A nanobody against molybdopterin-guanine dinucleotide biosynthesis protein A

The site on this Paenibacillus protein poses a mixed chemical problem. Acidic and basic side chains sit among leucines and methionines, on helices flanked by loops, so a binder must cover nonpolar surface while leaving polar groups with partners. All structures and effects reported here are computed rather than measured.

Target sequence: MLSGVILAGGNHGSTKGESTVFRRIQGETLLQRQIREMRKCCGEITIVADDPRPFLRQVDRDIRIITDYYVGKGMLGGMHAGLSLSKHRAVWIIGCHMPYPSVDAAELMALRLEEGLDAVLPMIGGRLHPLHGIYDRSCAVYFGQFLENGHTEADGLVHQLRYQAVAETDFGYQGMDVGFVRTLEEGGEALTGFLAGEGQASKSFK

Starting nanobody: EVQLVESGGGVVQPGGSLRLSCVASRIISGSLFMAWYRQTPGNQRDWLATIFSAGLLSYADSVKGRFTVSRDNAKNTVYLQMNSLRPEDTALYYCRDFSGDYWGQGTLVTVSS

Predicted starting complex, target first:
């Protein structure tokens, strides 16, 4: 049983005042798609948002909406909050720009979350994709310590985690496509092969 | 708490077939996410097959084409159909539920001439 966490806050590629999760593909919001997929394997779903008010009438009552403890610390603050409040050991975290999350990929990564690991993350297209990953909830302490020390860069934190990467070939061996790491770029319908607004650079995550 | 009970093991000739069942004692929320393993004395449990929540099937190379996993979510049951059995398939067969990391007690399969 997984805990699901949707990072709905932030300003990555969205217009001011609007979360990317409310953008629509074929008449359905990204949020609706994300919740539908997560309900297939998650015993709970938590939305982490800077402002919870837009969500209060958009989701079922069993979905928890929280704000982060480290206000203004962006994605890492949201991850810390979601991990800290999760009921299950294995936590599926997805970012707001992800229209095609995959329950099969999440379950494969959760299966690989061995004792002693903090995370299992996809390595696709030469890039690590932390915003479709499985985390041990206990690693919330490292997120908190990292933020308390004034760090806000995801690359710095990933280097501190004990993680296993799941390669594109491993997903292929299981019969899975890797479209789940695609993000929505500005314009609503075009998808890049990589995270929008985080750069196109090396295997370092930004 | 969930208890898993395997059944359907027995003695069969080489080339024969068996169907194993794994029944969960309580309703598991959503679709069953479960796997089959086997173990010989003195060895680790070997992964054989997985059925994912969305219905994707995955098999170890050693059993691909001979074994088939299926499920009936209404009965909280996962099946392992084993065809073209070989003496090296002799083992204790376990099911594992990944939702709560539960294991069954095992059912013995013996393939002997």
């Amino acid at each position: 049983m997984l805990s699901g966490v949707i990072l709905a806050g932030g300003n990555h590629g969205s217009t001011k005042g609007e979360s990317t999760v409310f953008r629509r593909i074929q008449g359905e919001t990204l949020l609706q798609r994300q919740i539908r997929e997560m309900r297939k394997c998650c015993g709970e779903i938590t939305i982490v948002a800077d402002d919870p008010r837009p969500f209060l009438r958009q989701v079922d009552r069993d979905i928890r909406i929280i704000t982060d403890y480290y206000v203004g610390k962006g994605m890492l603050g949201g991850m810390h909050a979601g991990l800290s409040l999760s009921k299950h050991r294995a936590v599926w975290i997805i970012g707001c720009h992800m229209p095609y999350p995959s329950v099969d990929a999440a379950e494969l990564m959760a299966l690989r979350l061995e004792e002693g690991l903090d995370a299992v993350l996809p390595m696709i297209g030469g890039r690590l994709h932390p915003l479709h990953g499985i985390y041990d909830r206990s690693c919330a302490v490292y997120f908190g310590q990292f933020l308390e020390n004034g760090h806000t860069e995801a690359d710095g934190l990933v280097h501190q985690l004990r993680y296993q990467a799941v390669a594109e070939t491993d997903f292929g061996y299981q019969g899975m496509d890797v479209g789940f790491v695609r993000t929505l770029e500005e314009g609503g319908e075009a998808l890049t092969g990589f995270l929008a607004g985080e750069g196109q650079a090396s295997k370092s995550f930004k | 708490e969930v208890q898993l009970v395997e059944s359907g093991g027995g003695v069969v000739q080489p080339g024969g077939s068996l169907r194993l069942s794994c029944v969960a004692s309580r309703i598991i929320s959503g679709s069953l996410f479960m796997a089959w393993y086997r173990q010989t004395p003195g060895n680790q449990r070997d992964w054989l097959a997985t059925i994912f929540s969305a219905g994707l099937l995955s098999y170890a190379d050693s059993v691909k084409g001979r074994f088939t996993v299926s499920r009936d979510n209404a009965k909280n049951t996962v099946y392992l159909q084993m065809n073209s059995l070989r003496p090296e398939d002799t083992a204790l067969y376990y099911c594992r539920d990944f939702s709560g990391d539960y294991w069954g007690q095992g059912t013995l399969v013996t393939v002997s001439s």

Numbering is sequential along each chain, not by an antibody scheme. Substitutions are always in the binder, and the baseline is the best design so far.

Trial 1 combines Phe33Arg, Phe52Lys, Leu56Phe and Phe98Tyr. The original residues contact the target at Glu107 (Phe33, CDR1), Leu108 and Met176 (Phe52, CDR2), Asp104 and Met176 (Leu56, CDR2), and Leu111 (Phe98, CDR3). Following these substitutions, predicted binding is reduced. No reliable pose emerges. Trading aromatic rings for charges may spoil nonpolar packing, but the four effects cannot be separated.

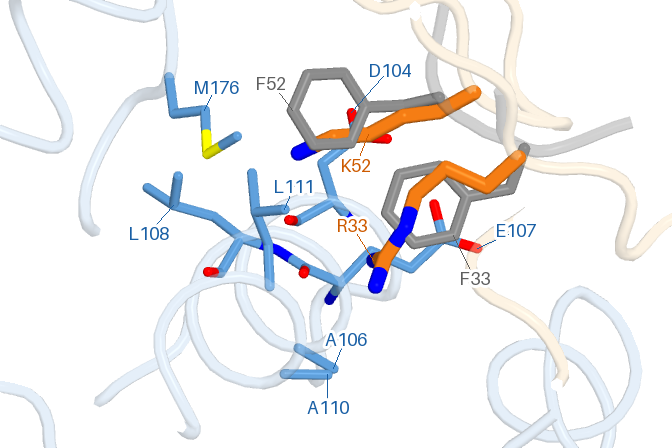
Phe52Lys and Phe33Arg on the baseline pose near target Glu107, Leu108 and Met176, with old side chains gray, new ones orange and target residues blue. Here and below, any dashes link polar atoms that lie close in one sampled model; the text counts only contacts that most of the models share.

Trial 2 is Ser99Pro in CDR3, where the serine shares a backbone hydrogen bond with target Met1. The variant is predicted to lose affinity, and its placement is uncertain. Proline lacks an amide hydrogen and restricts the backbone, which may not suit this loop.

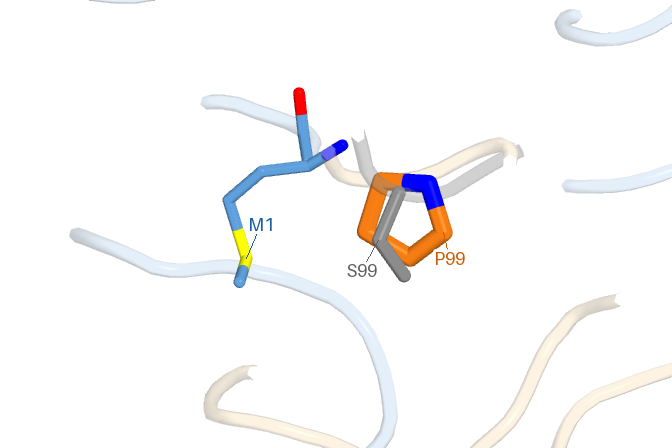
Ser99Pro beside target Met1.

Trial 3 makes Phe33Tyr, Leu56Phe, Phe98Met and Ser99Thr, at positions touching target Glu107, Asp104 and Met176, Leu111, and Met1, respectively. When these are modeled, the complex is destabilized and has no dependable pose. Leu56Phe recurs from trial 1, so crowding at 56 is a possible, untested cause.

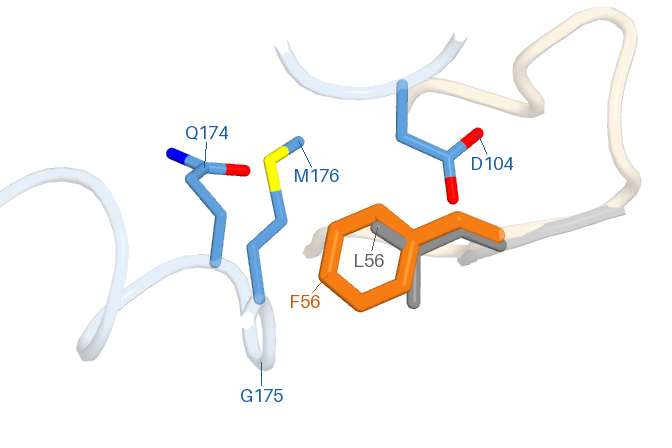
Leu56Phe on the baseline pose near target Asp104 and Met176.

Trial 4 tests Phe98Tyr alone, on the ring lying against target Leu111. Following this substitution, predicted binding is enhanced, and the variant becomes the baseline. Tyrosine keeps the same packing, and its hydroxyl has no evident partner, so the contacts leave the gain unexplained. Trial 1 evidently hid a useful substitution.

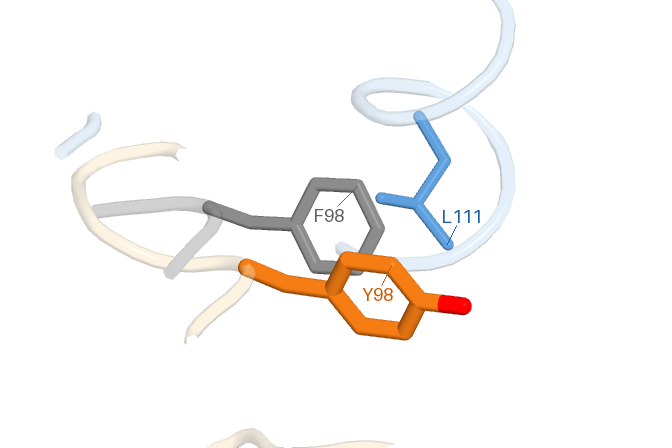
Phe98Tyr beside target Leu111.

Trial 5 combines Phe33Leu, Leu56Ala and Ser99Trp. Phe33 now touches target Glu107 and Leu111, Leu56 touches Asp104 and Met176, and Ser99 bonds to Met1. The variant gains predicted affinity, and all three are carried forward. Leu33 and Ala56 retain their positions' contacts. Trp99 gives up the Met1 bond but rests on target Leu2 and Ala110 and hydrogen-bonds to Glu107. The binder backbone at 53, 55 and 56 now bonds to target Asp104. A smaller residue at 56 may let CDR2 close around that carboxylate, though no substitution can be credited individually.

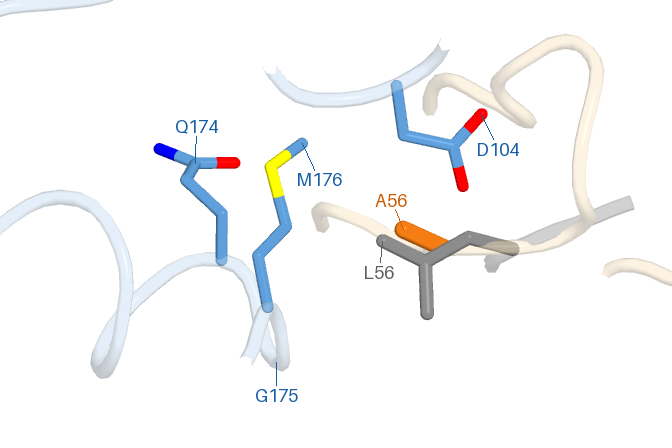
Leu56Ala near target Asp104 and Met176.

Trial 6 is Ser53Asp in CDR2. The serine touches target Val103, bonds through its backbone to Asp104 and Glu107, and makes a further hydrogen bond to Glu107. When Ser53Asp is modeled, the complex is strongly destabilized, with no reliable pose. The likely reason is that a carboxylate replaces a hydrogen-bond donor beside two target acids.

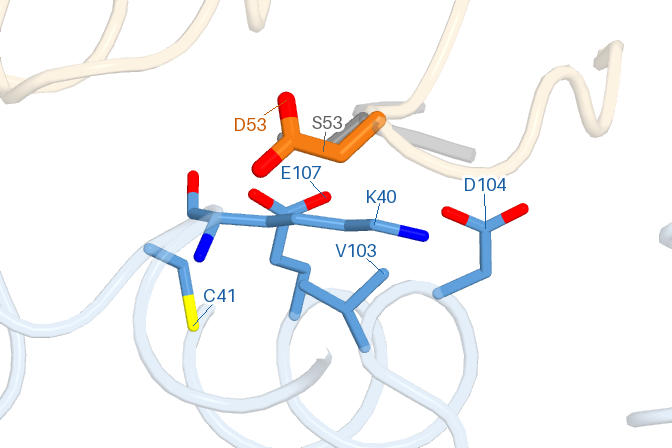
Ser53Asp on the baseline pose near target Val103, Asp104 and Glu107.

Trial 7 is Ser31Gly, at a CDR1 position with no consistent target contact. Following this substitution, predicted binding is essentially unaltered, and the baseline stands. Gly31 only grazes target Lys40, and the serine side chain appears dispensable.

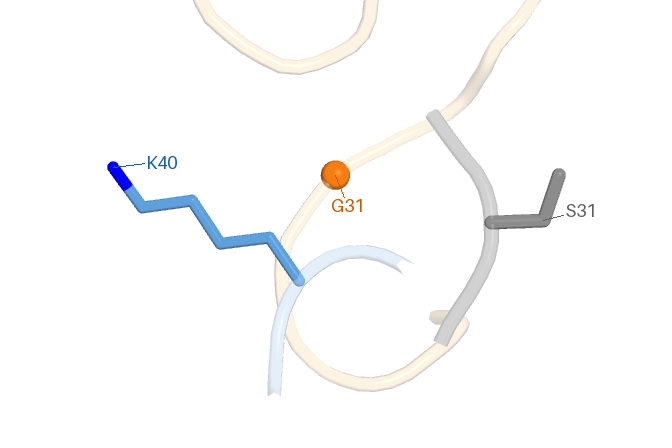
Ser31Gly near target Lys40, with the old binder laid onto the new pose.

Trial 8 combines Gly30Gln, Ser31Gly, Ser53Thr and Ser58Gly. Gly30 brushes target Met1, Lys40 and Cys41, Ser31 is free, Ser53 bonds to Asp104 and Glu107, and Ser58 bonds to Gln174. The variant is expected to gain affinity and becomes the baseline. Gln30 packs against target Met1, while Thr53 preserves the serine's bonds and reaches Lys40. Gly58 gives up its hydrogen bond, but the binder's Trp47 and Tyr59 engage target Tyr173, and Phe52 reaches Gln174. Removing the side chain at 58 may allow a closer approach, although the gain belongs to the set.

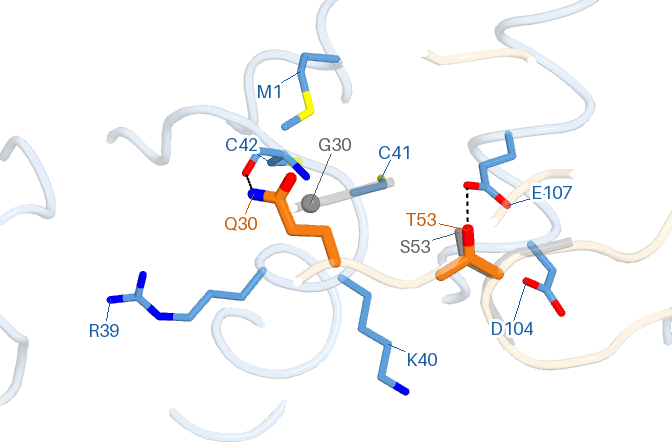
Ser53Thr and Gly30Gln near target Met1, Lys40, Asp104 and Glu107.

Trial 9 makes Phe52Tyr, Thr53Ser, Gly55Glu and Tyr98Phe. Phe52 now spans target Asp104, Glu107, Leu108, Gln174 and Met176. Thr53 and Gly55 bond to Asp104, Thr53 also meets Lys40 and Glu107, and Tyr98 covers Leu111. When these are modeled, the complex is greatly destabilized and its pose is unresolved. Ser53 and Phe98 were both accommodated earlier, so suspicion falls more on an acid beside Asp104 or a hydroxyl on the closely surrounded ring at 52.

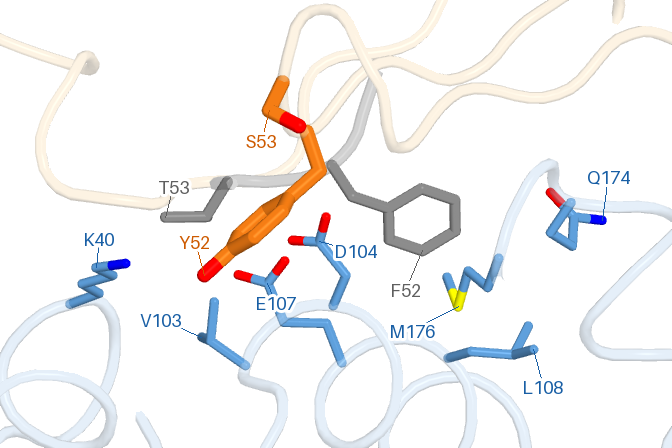
Phe52Tyr and Thr53Ser on the baseline pose near target Asp104, Glu107 and Leu108.

Trial 10 is Gly100Arg, at a CDR3 position without steady target contact. Following this substitution, predicted binding is enhanced, and Arg100 is kept. It makes no steady contact either, but Gln30 gains a hydrogen bond to the backbone of target Arg39, and Tyr98 gains one to that of Ala110. The effect may be indirect, through loop shape.

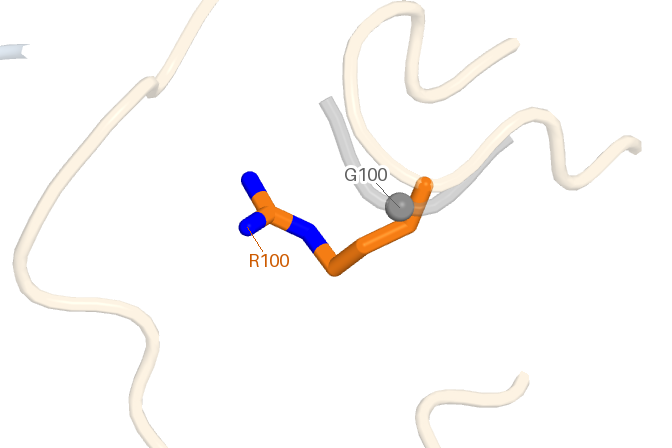
Gly100Arg, with no target residue close enough to draw.

Trial 11 is Leu33Met, where the leucine packs against target Glu107 and Leu111. The variant roughly keeps its predicted affinity and is not adopted. Methionine makes the same contacts, although Tyr98 loses its bond to target Ala110 and Trp47 its contact with Gln174. Either medium-sized nonpolar chain seems to fit.

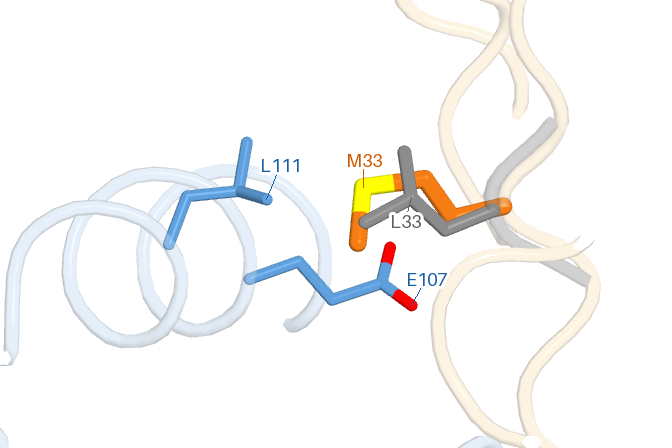
Leu33Met beside target Glu107 and Leu111.

Trial 12 is Trp99Lys. The tryptophan now touches target Met1, Leu2, Cys41, Glu107 and Ala110 and hydrogen-bonds to Glu107. When Trp99Lys is modeled, the complex is destabilized. Lysine forms a salt bridge with Glu107 and bonds to the backbone of target Lys40, but the ring's packing disappears, as do CDR1 contacts with Met1, Lys40 and Cys42. The charge pair apparently cannot replace a broad nonpolar surface.

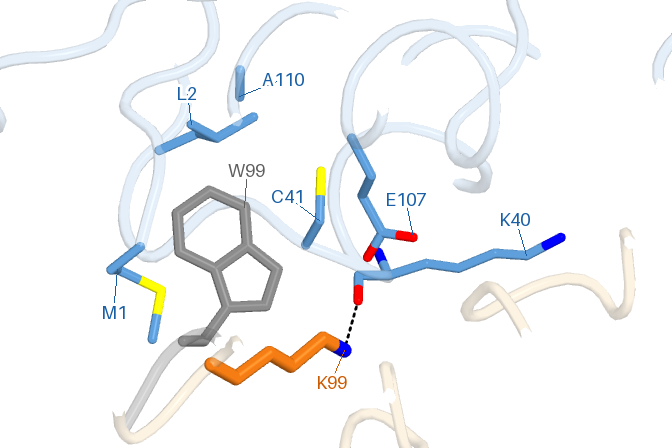
Trp99Lys among target Met1, Leu2, Lys40, Cys41, Glu107 and Ala110.

Trial 13 combines Gly31Tyr, Leu33Arg, Leu57Thr and Tyr98Pro. Gly31 and Leu57 pair their backbones with target Lys40 and Gly175, respectively. Leu33 touches Glu107 and Leu111, and Tyr98 engages Ala110 and Leu111. Following these substitutions, predicted binding is sharply reduced. Arg33 forms a salt bridge with Glu107 and Tyr31 leans on Lys40, but both backbone pairings vanish, Pro98 hardly reaches Leu111, and Gln30 loses its hydrogen bonds. These combined losses probably outweigh the new contacts.

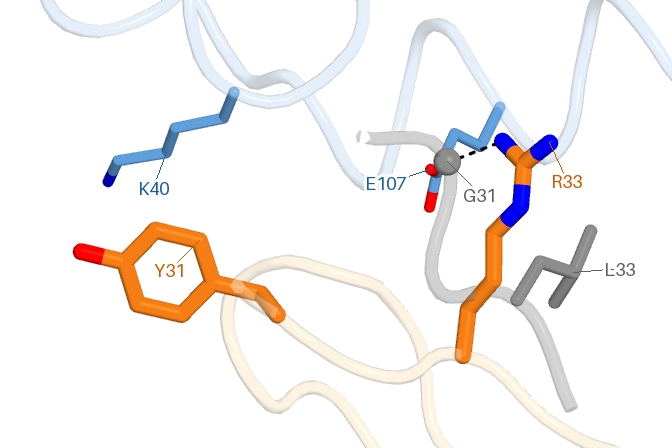
Gly31Tyr and Leu33Arg near target Lys40 and Glu107, with the old binder laid onto the new pose.

Trial 14 is Tyr59Leu in CDR2, where the backbone bonds to target Tyr173. The variant keeps about the same predicted affinity, so Tyr59 stays. Leu59 only skims Tyr173 and Trp47 loses target Gln174, but a new backbone bond between Leu57 and Gln174 may compensate.

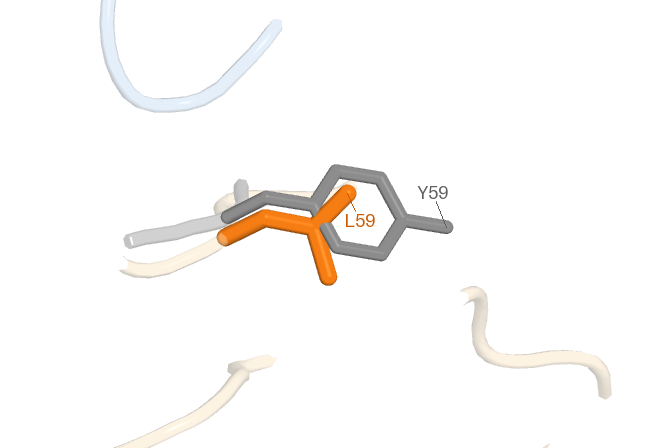
Tyr59Leu, with no target residue close enough to draw.

Trial 15 makes Gly31Lys, Phe52Ile, Gly55Asn and Ala56Ser. Gly31 bonds to target Lys40, Phe52 covers a patch centered on Leu108, Leu111 and Met176, and the backbones of Gly55 and Ala56 bond to Asp104. When these are modeled, the complex is severely destabilized and no pose is trustworthy. Loss of the aromatic ring and of two flexible glycines are plausible causes, but none is isolated.

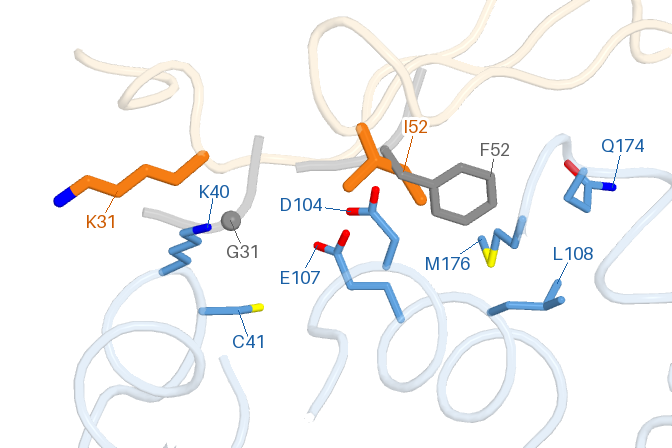
Phe52Ile and Gly31Lys on the baseline pose near target Lys40, Leu108 and Met176.

The best design is the trial 10 variant, predicted to bind far better than the start, with a confidently modeled interface. It carries Gly30Gln, Ser31Gly, Phe33Leu, Ser53Thr, Leu56Ala, Ser58Gly, Phe98Tyr, Ser99Trp and Gly100Arg.

Final nanobody: EVQLVESGGGVVQPGGSLRLSCVASRIISQGLLMAWYRQTPGNQRDWLATIFTAGALGYADSVKGRFTVSRDNAKNTVYLQMNSLRPEDTALYYCRDYWRDYWGQGTLVTVSS

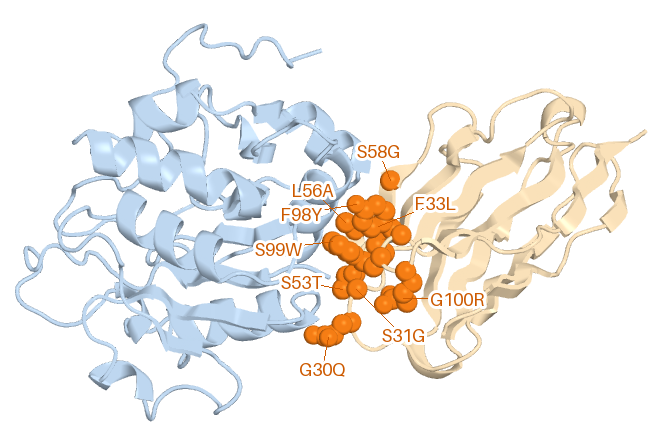
The final complex, with the target pale blue, the binder pale orange and the changed side chains as orange spheres.

For this target, the predictions favor a compact CDR2 whose backbone from 53 to 56 bonds to target Asp104, with threonine or serine at 53 serving Glu107. They favor nonpolar cover from Phe52 over target Leu108 and Met176, from leucine or methionine at 33 and Tyr98 over Leu111, and from Trp99 against the target's N-terminus and Ala110. At the edges, Gln30 and Gly31 bond to the target backbone around Lys40, Leu57 pairs with Gly175, and Arg100 seems to help indirectly. The predictions disfavor an acid at 53 and proline or lysine at 99. Replacing Phe52 or Gly55, enlarging 56 and putting arginine at 33 also warrant caution, though these were only tested alongside other substitutions. Neither variant that traded packing for a salt bridge to Glu107 improved predicted binding.